A binder for a partly oily, partly charged protein surface has two chemical tasks: to bury nonpolar side chains snugly, and to compensate any polar group that it takes away from water. The site considered here, on a bacterial DUF2284 domain-containing protein, is built from helices and strands and poses both. The binder is a nanobody of 112 residues, numbered sequentially along its chain rather than by an antibody scheme.

Target sequence: MAKIVKVKVSSEVLLQDMEKFRQRAIEIGATDAKIITTDMVIIDERVRAKCTYPKCDFYGTNANCPPHAMDLDQVRKLVESYRYAIFTMLRCGTREIIKETNQVQAKNYEIVGRLEAEAFYEGYHLALAFGGGPCKQLWCPDQDCAVLQGHSCRVRLKSRSSMEGEGMDAFSMAINAGWEIYPIGTNMDPKEAPYGTKLGIVFIY

Starting nanobody sequence: EVQLVESGGGLVQAGGSLRLSCVASGISFERLFVAWYRQPPGNERDWVATITRKDIDYADSVKGRFTVSRDNAKNTLYLQMNSLEPEDTATYYCWDVIYQIWGQGTLVTVSS

Predicted starting complex, target first:
């Protein structure tokens, strides 16, 4: 049952709802989730630079990656318009990250997308989710992006922007939140790290 | 090990003041998101105040009388309680929202 839109929320009600969303993220499949304030979100030009130097295979190929992603000053304004977010972590085996990237990335997007929808129906009508990794890799690898062609997104209910595509330093944010993060490379021996991690965020209020 | 420890509770007459402390160990209040709650005898926990890096909110029943502050060097939050009333009698708890940790509580008794 959809709830009335919550334009102003007392801190007590907000904390109760944020705890429900945190627990819900874990029920959907996140390994862990934390309530954070938006001043903990790090927007860094160097994150955006990694899309260009050298140019990423997904650069310019979809509406959610540079140069079509938001300008970082606009991302900063967007983040500042919220107070609270749910920060999600999905831990998986190093082998899974290296060999089954799409499956893990799709699960990560499912977590934040479902949480966004549930928050929307709870009355947080501006809830907004970000996942990890480019949407084109998952759903449109062999097709041109419909949005760039002037049409609706083919996977509108599933597709989201990524934290790193919008310039968020998800790894530093995770370390600051108390999680252990290990970098994983495609040529890495799986034994060189204990696990891999996918991150997501849902801005709630 | 991560812990929050409240202290500073005690017996005080109505109209008096107390300052409670919440000391963190194993975590830093640098990324501050903490709430104070209180549990009156025989009742459920009631929200008192929330402090983040940018904002502090108070319950209407304590606004103007209670003030939250912090000392980052001591990794400590304070709850300054002034103009205490018998209705403020409760066990006071701090709760770190990010790490999901409660302190053990400190008892405040306000006599008439």
């Amino acid at each position: 049952m959809a709830k009335i839109v919550k334009v102003k929320v007392s801190s007590e009600v907000l904390l109760q709802d944020m705890e429900k969303f945190r627990q819900r993220a874990i029920e959907i499949g996140a390994t862990d989730a934390k309530i954070i304030t938006t001043d903990m979100v790090i927007i860094d030009e160097r994150v955006r630079a990694k899309c260009t130097y050298p140019k990423c295979d997904f650069y310019g190929t979809n509406a959610n990656c540079p140069p079509h992603a938001m300008d970082l000053d606009q991302v900063r304004k967007l983040v500042e318009s919220y107070r609270y977010a749910i920060f999600t972590m999905l831990r998986c085996g190093t082998r899974e990250i290296i060999k089954e990237t799409n499956q893990v990335q799709a699960k990560n997007y499912e977590i934040v997308g479902r949480l966004e929808a549930e928050a929307f129906y709870e009355g947080y009508h501006l809830a907004l989710a970000f996942g990890g990794g480019p949407c084109k890799q998952l759903w449109c690898p062999d097709q041109d992006c419909a949005v760039l062609q002037g049409h609706s997104c083919r996977v509108r209910l599933k597709s989201r922007s990524s934290m790193e595509g919008e310039g968020m330093d998800a790894f530093s944010m995770a370390i600051n939140a108390g999680w252990e993060i290990y970098p994983i490379g495609t040529n890495m021996d799986p034994k060189e790290a204990p696990y891999g991690t996918k991150l997501g965020i849902v801005f709630i209020y | 090990e991560v812990q929050l420890v409240e202290s500073g509770g005690g017996l005080v007459q109505a109209g008096g003041s107390l300052r409670l402390s919440c000391v963190a160990s194993g975590i830093s209040f640098e990324r501050l998101f903490v709430a104070w709650y209180r549990q009156p005898p025989g009742n459920e926990r009631d929200w008192v105040a929330t402090i983040t890096r940018k904002d502090i909110d108070y319950a209407d029943s304590v606004k103007g009388r209670f003030t939250v502050s912090r000392d980052n060097a001591k990794n400590t939050l304070y709850l300054q309680m002034n103009s205490l009333e018998p209705e403020d009698t409760a066990t006071y708890y701090c709760w770190d929202v990010i790490y999901q940790i409660w302190g053990q509580g400190t008892l405040v008794t306000v006599s008439s």

All structures and outcomes below are computed, not measured, and real binding may differ. Each mutant is made from, and compared with, the best design so far, called the incumbent. Substitutions are always in the nanobody.

## Mutant 1: position 33

Changing F to P at position 33, in CDR1, is predicted to be damaging. In the starting design, the ring of F33 rests against target L15, I35, I36, T37 and Y84, a largely nonpolar patch. With proline, the model cannot place the nanobody reliably. Proline has much less reach and restricts the backbone, and either property could be responsible. The starting design remains the incumbent.

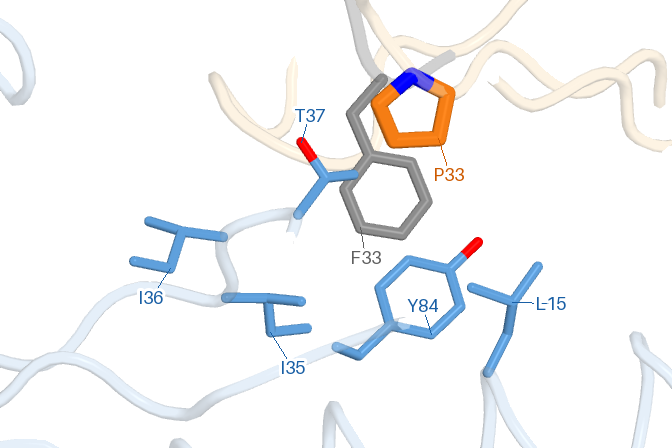
F to P at position 33 beside target L15, I35, I36, T37 and Y84, with the old side chain gray, the new one orange and target residues blue. Each close-up shows one of several predicted models, with close polar atoms joined by dashes; some don't hold up in repeat predictions, and the text doesn't count them.

## Mutant 2: positions 31 and 53

R to Y at position 31, together with R to I at position 53, is predicted to diminish binding. R31 in CDR1 lies against target M40 and N176, while R53 in CDR2 forms a salt bridge with target D39. The mutant exchanges two flexible, positive side chains for stiffer, uncharged ones and has no dependable binding geometry. Their effects cannot be separated, and neither is kept.

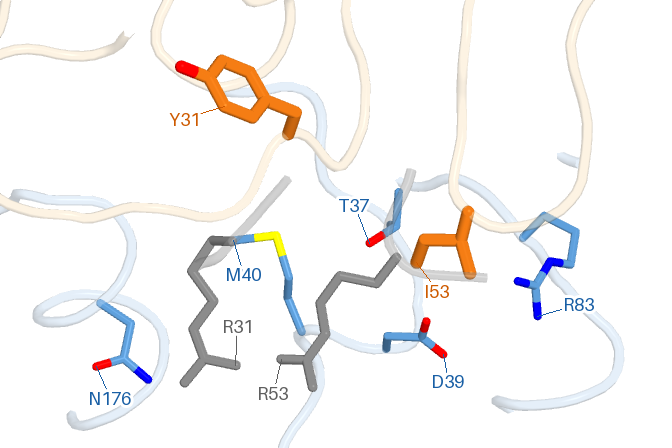
R to Y at position 31 and R to I at position 53, with target T37, D39, M40, R83 and N176.

## Mutant 3: positions 33 and 100

The calculation disfavors F to I at position 33 combined with Q to D at position 100. The mutant's position on the target is uncertain. Isoleucine is nonpolar, but may not cover the patch as the flat F33 ring does. In CDR3, Q100 hydrogen-bonds to target R22; aspartate could in principle pair with that arginine, yet the opposite charge does not rescue this combination. Both are discarded.

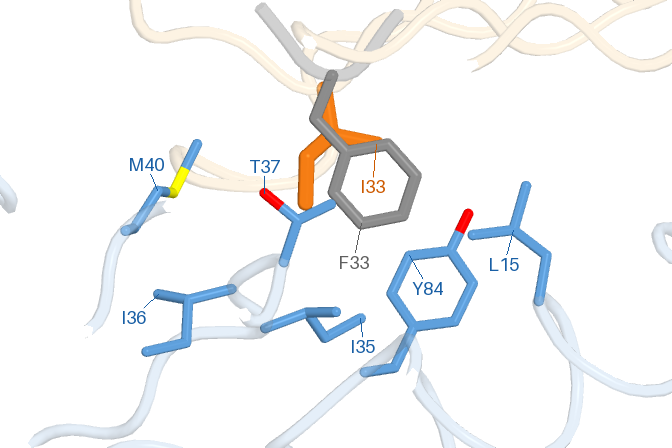
F to I at position 33, with target L15, I35, I36, T37, M40 and Y84.

## Mutant 4: positions 31 and 33

With R to I at position 31 and F to Y at position 33, the nanobody is predicted to bind much worse. No convincing complex emerges. Tyrosine keeps the ring but adds a hydroxyl, which may be crowded or lack a partner near target L15 and I35. Isoleucine, meanwhile, may not reach M40 and N176 as R31 does. Either could explain the loss, and the incumbent stands.

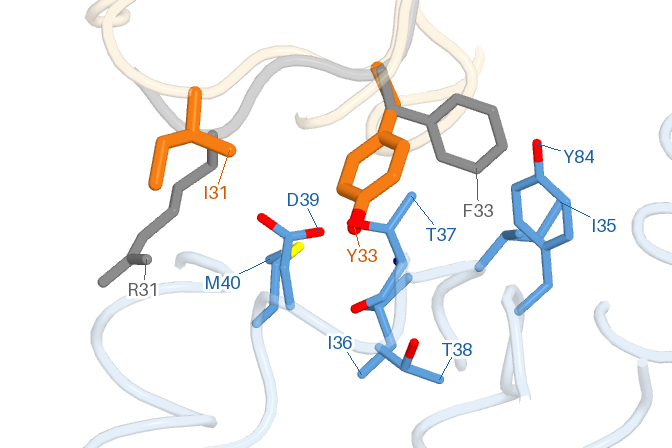
R to I at position 31 and F to Y at position 33, laid onto the earlier design's pose, with target I35, I36, T37, M40 and Y84 among the residues drawn.

## Mutant 5: positions 33 and 55

F to L at position 33, paired with D to E at position 55, is predicted to bind worse. Leucine offers the nonpolar patch less surface than phenylalanine. Glutamate retains the charge with which D55, in CDR2, pairs with target R83, but adds a methylene group. The model gives no trustworthy arrangement in which to inspect either change, and the pair is dropped.

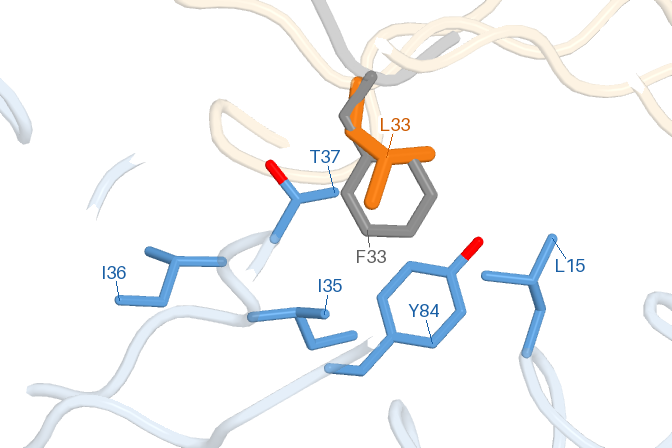
F to L at position 33, with target L15, I35, I36, T37 and Y84.

## Mutant 6: position 57

Changing D to Y at position 57, in CDR2, is predicted to be severely damaging. D57 sits against target S11, and this substitution alone leaves the docking unresolved. A large aromatic ring may not fit there, or the lost negative charge may matter. D57 stays.

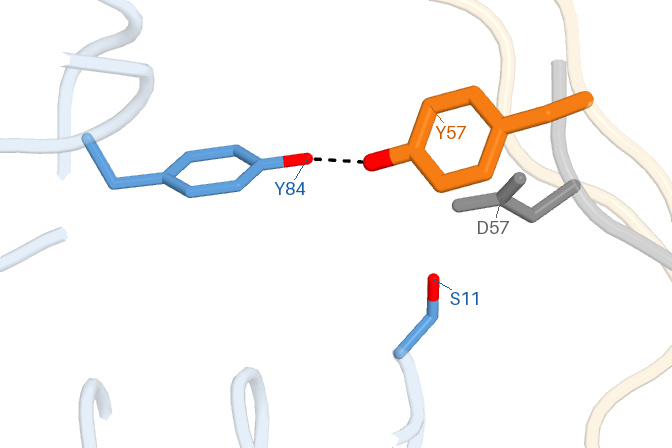
D to Y at position 57, with target S11 and Y84.

## Mutant 7: position 55

On its own, D to E at position 55 is predicted to be tolerated, with essentially no change. The salt bridge to target R83 survives, presumably because the flexible partners can absorb the extra length. This points to leucine at position 33 as the likelier liability in mutant 5. With nothing gained, the starting design is retained.

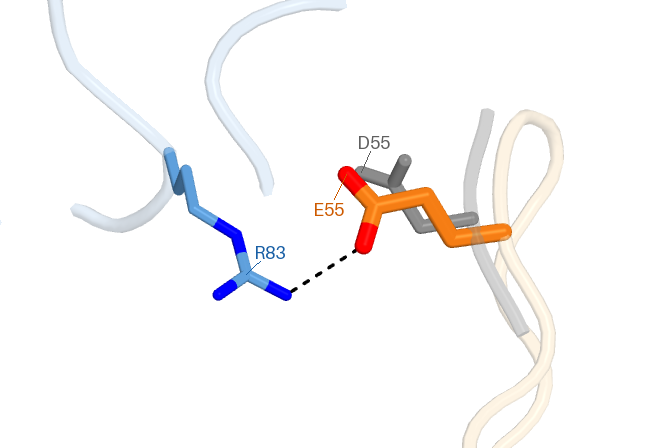
D to E at position 55, with target R83.

## Mutant 8: positions 33 and 55

F to A at position 33 with D to G at position 55 is strongly disfavored by the calculation. Alanine removes the ring that covers the nonpolar patch, and glycine removes the carboxylate that pairs with target R83. The model finds no settled way to dock the mutant. Losing both interactions is a plausible cause, although their shares are unknown, and the incumbent is unchanged.

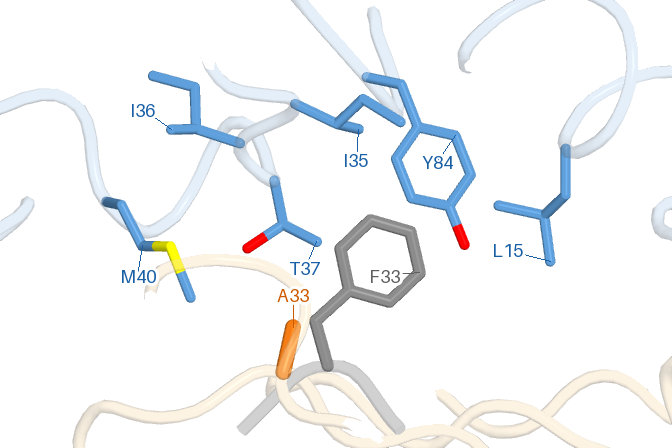
F to A at position 33, with target L15, I35, I36, T37, M40 and Y84.

## Mutant 9: positions 53 and 100

R to N at position 53 and Q to S at position 100 are together predicted to boost binding greatly. The salt bridge from R53 to target D39 disappears, as does the hydrogen bond from Q100 to target R22; the shorter replacements only graze those partners. Elsewhere, the nanobody's R31 gains a hydrogen bond to the backbone of target N176.

These contacts do not readily explain so large a gain. Exposed polar interactions compete with water, and shorter side chains may let the rest of the interface seat better. Neither substitution can be credited alone, and both pass into the new incumbent.

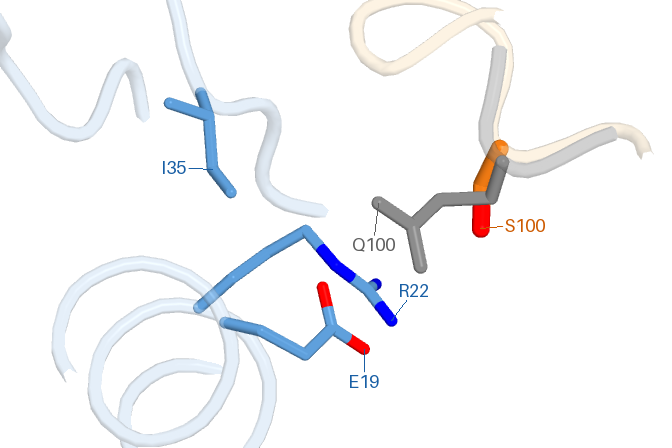
Q to S at position 100, with target E19, R22 and I35.

## Mutant 10: positions 31 and 98

Combining R to G at position 31 with I to H at position 98 is predicted to diminish binding sharply. Glycine cannot reproduce the side-chain contact of R31 with target N176, and may loosen CDR1. Histidine puts a polar ring in CDR3 where I98 touches target M40. The predicted placement is too doubtful to show which matters, and this mutant is set aside.

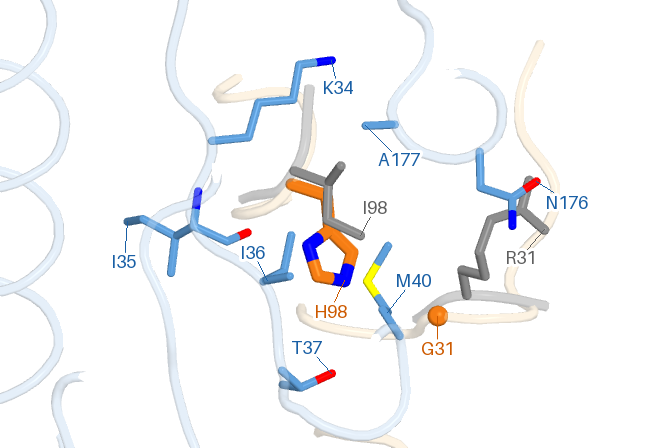
R to G at position 31 and I to H at position 98, with target K34, I35, M40, N176 and A177 among the residues drawn.

## Mutant 11: positions 57 and 97

D to E at position 57 plus V to I at position 97 is predicted to be very damaging. In the incumbent, D57 hydrogen-bonds to target S11 and forms a salt bridge with R83, while V97 in CDR3 nestles against target L15 and I35. Each substitution adds just one carbon, yet the complex is no longer well defined. At least one of these positions probably has little room for a longer side chain, and both keep their residues.

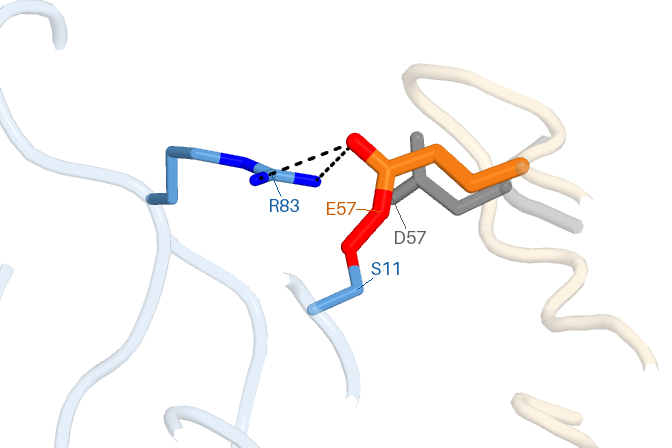
D to E at position 57, with target S11 and R83.

## Mutant 12: position 99

Y to N at position 99, in CDR3, is predicted to be advantageous. Y99 leans on target A177, whereas N99 hydrogen-bonds to target K34. An amide oxygen is a good acceptor for a lysine, and this directed interaction appears to be worth more than a large ring touching a small alanine. The mutant becomes the incumbent.

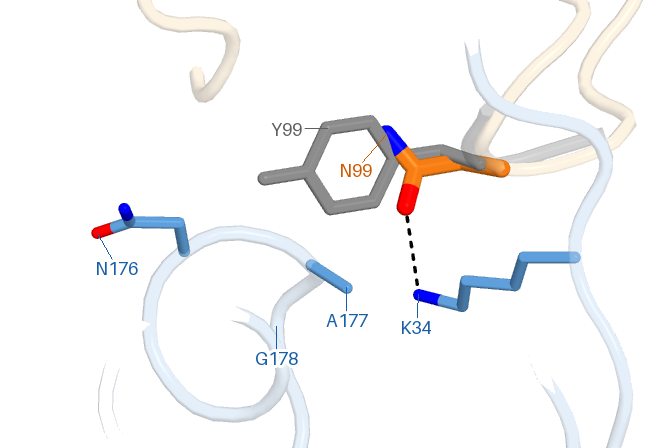
Y to N at position 99, with target K34, N176, A177 and G178.

## Mutant 13: positions 54 and 57

The nanobody is predicted to bind worse with K to R at position 54 and D to N at position 57. Like K54, the new CDR2 arginine contacts target D39. It adds hydrogen bonds to T38 and the Y82 backbone, but brings its positive charge close to target R83. N57 still touches target S11, yet loses both the hydrogen bond to it and the salt bridge to R83. That arginine thus loses an acidic partner and acquires a like-charged neighbor, which plausibly outweighs the new bonds. Neither substitution is kept.

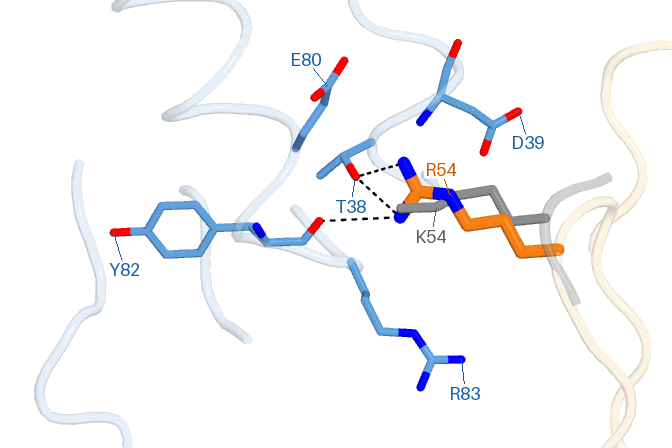
K to R at position 54, with target T38, D39, E80, Y82 and R83.

## Mutant 14: positions 54 and 99

K to Y at position 54, along with N to H at position 99, is heavily disfavored by the calculation. Y54 lies against target T37, D39 and R83, hydrogen-bonding to T38 and to the backbone of T38 and D39. H99, however, gives up the hydrogen bond to target K34 and only brushes K34 and A177.

The surrounding interface also shifts. Nanobody T50 and N53 gain hydrogen bonds to target S11 and D39, respectively, but R31 leaves N176. D57 loses its salt bridge to R83 and bonds to the backbone of S11 in place of its side chain. The new contacts apparently fail to repay those displaced, and the incumbent holds.

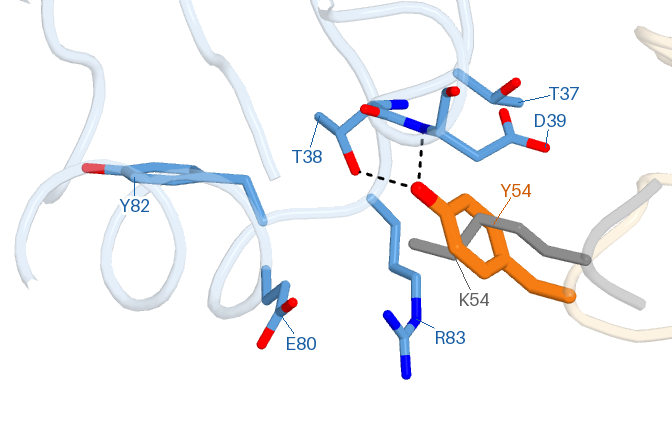
K to Y at position 54, with target T37, T38, D39, E80, Y82 and R83.

## Mutant 15: positions 55 and 98

D to E at position 55 with I to H at position 98 is favored by the calculation. E55 maintains the salt bridge to target R83. Where I98 touches target M40, H98 lies against K34 and A177 and hydrogen-bonds to the backbone of I35. Nanobody F33 now reaches M40, and framework residue W47 gains a backbone hydrogen bond with target E12.

Since E55 makes no difference in mutant 7, histidine is the likelier source of the gain, though it is never tested alone. The result also casts suspicion on G31 in mutant 10, with the caveat that position 99 differs between them. Both substitutions are carried forward.

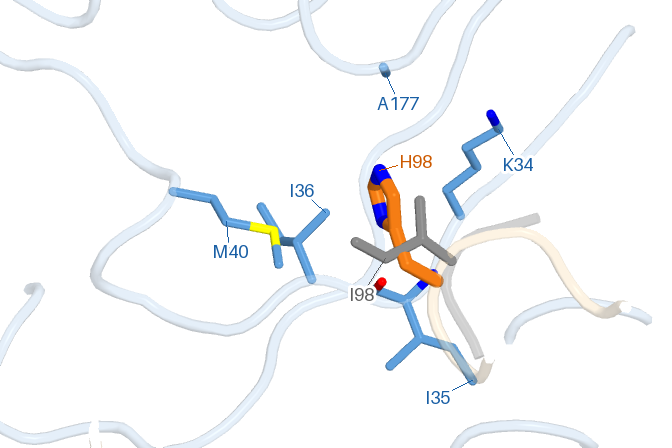
I to H at position 98, with target K34, I35, I36, M40 and A177.

## What the target asks of a binder

Mutant 15 is the best design overall. It carries N53, E55, H98, N99 and S100, has a confidently modelled interface, and is predicted to bind much better than the starting nanobody.

Final nanobody sequence: EVQLVESGGGLVQAGGSLRLSCVASGISFERLFVAWYRQPPGNERDWVATITNKEIDYADSVKGRFTVSRDNAKNTLYLQMNSLEPEDTATYYCWDVHNSIWGQGTLVTVSS

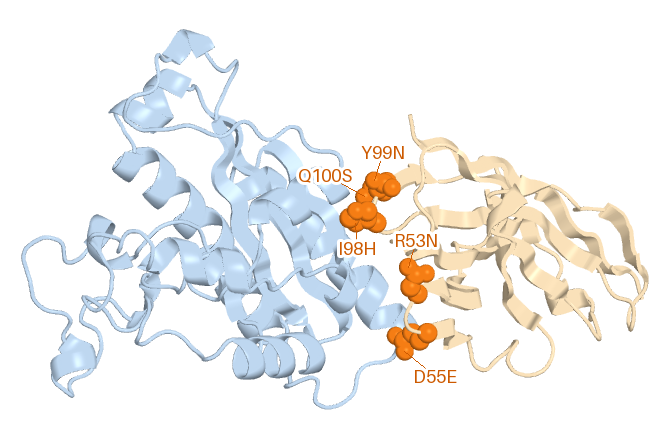
The whole final complex, with the target pale blue, the nanobody pale orange and side chains that differ from the start as orange spheres.

The predictions favor a nonpolar center, with phenylalanine at position 33 covering target L15, I35, I36, T37, M40 and Y84, valine at 97 beside it, and W47 against target S11, E12 and L15. Around this center they favor well-placed polar groups. Target R83 is met by either acid at 55 and by aspartate at 57, which also bonds to S11. Histidine at 98 engages the target's I35 backbone, and asparagine at 99 engages K34. Short polar residues at 53 and 100 are favored as a pair, with S100 hydrogen-bonding to target R22 in the final model.

The calculations argue against replacing F33, putting bulk at 57, or enlarging 57 and 97 together. They also support keeping R31 against target M40 and N176 and K54 against D39, although those positions are only changed in combination with others. Above all, they discourage adding hydrogen bonds at the expense of the charge pairing around target R83.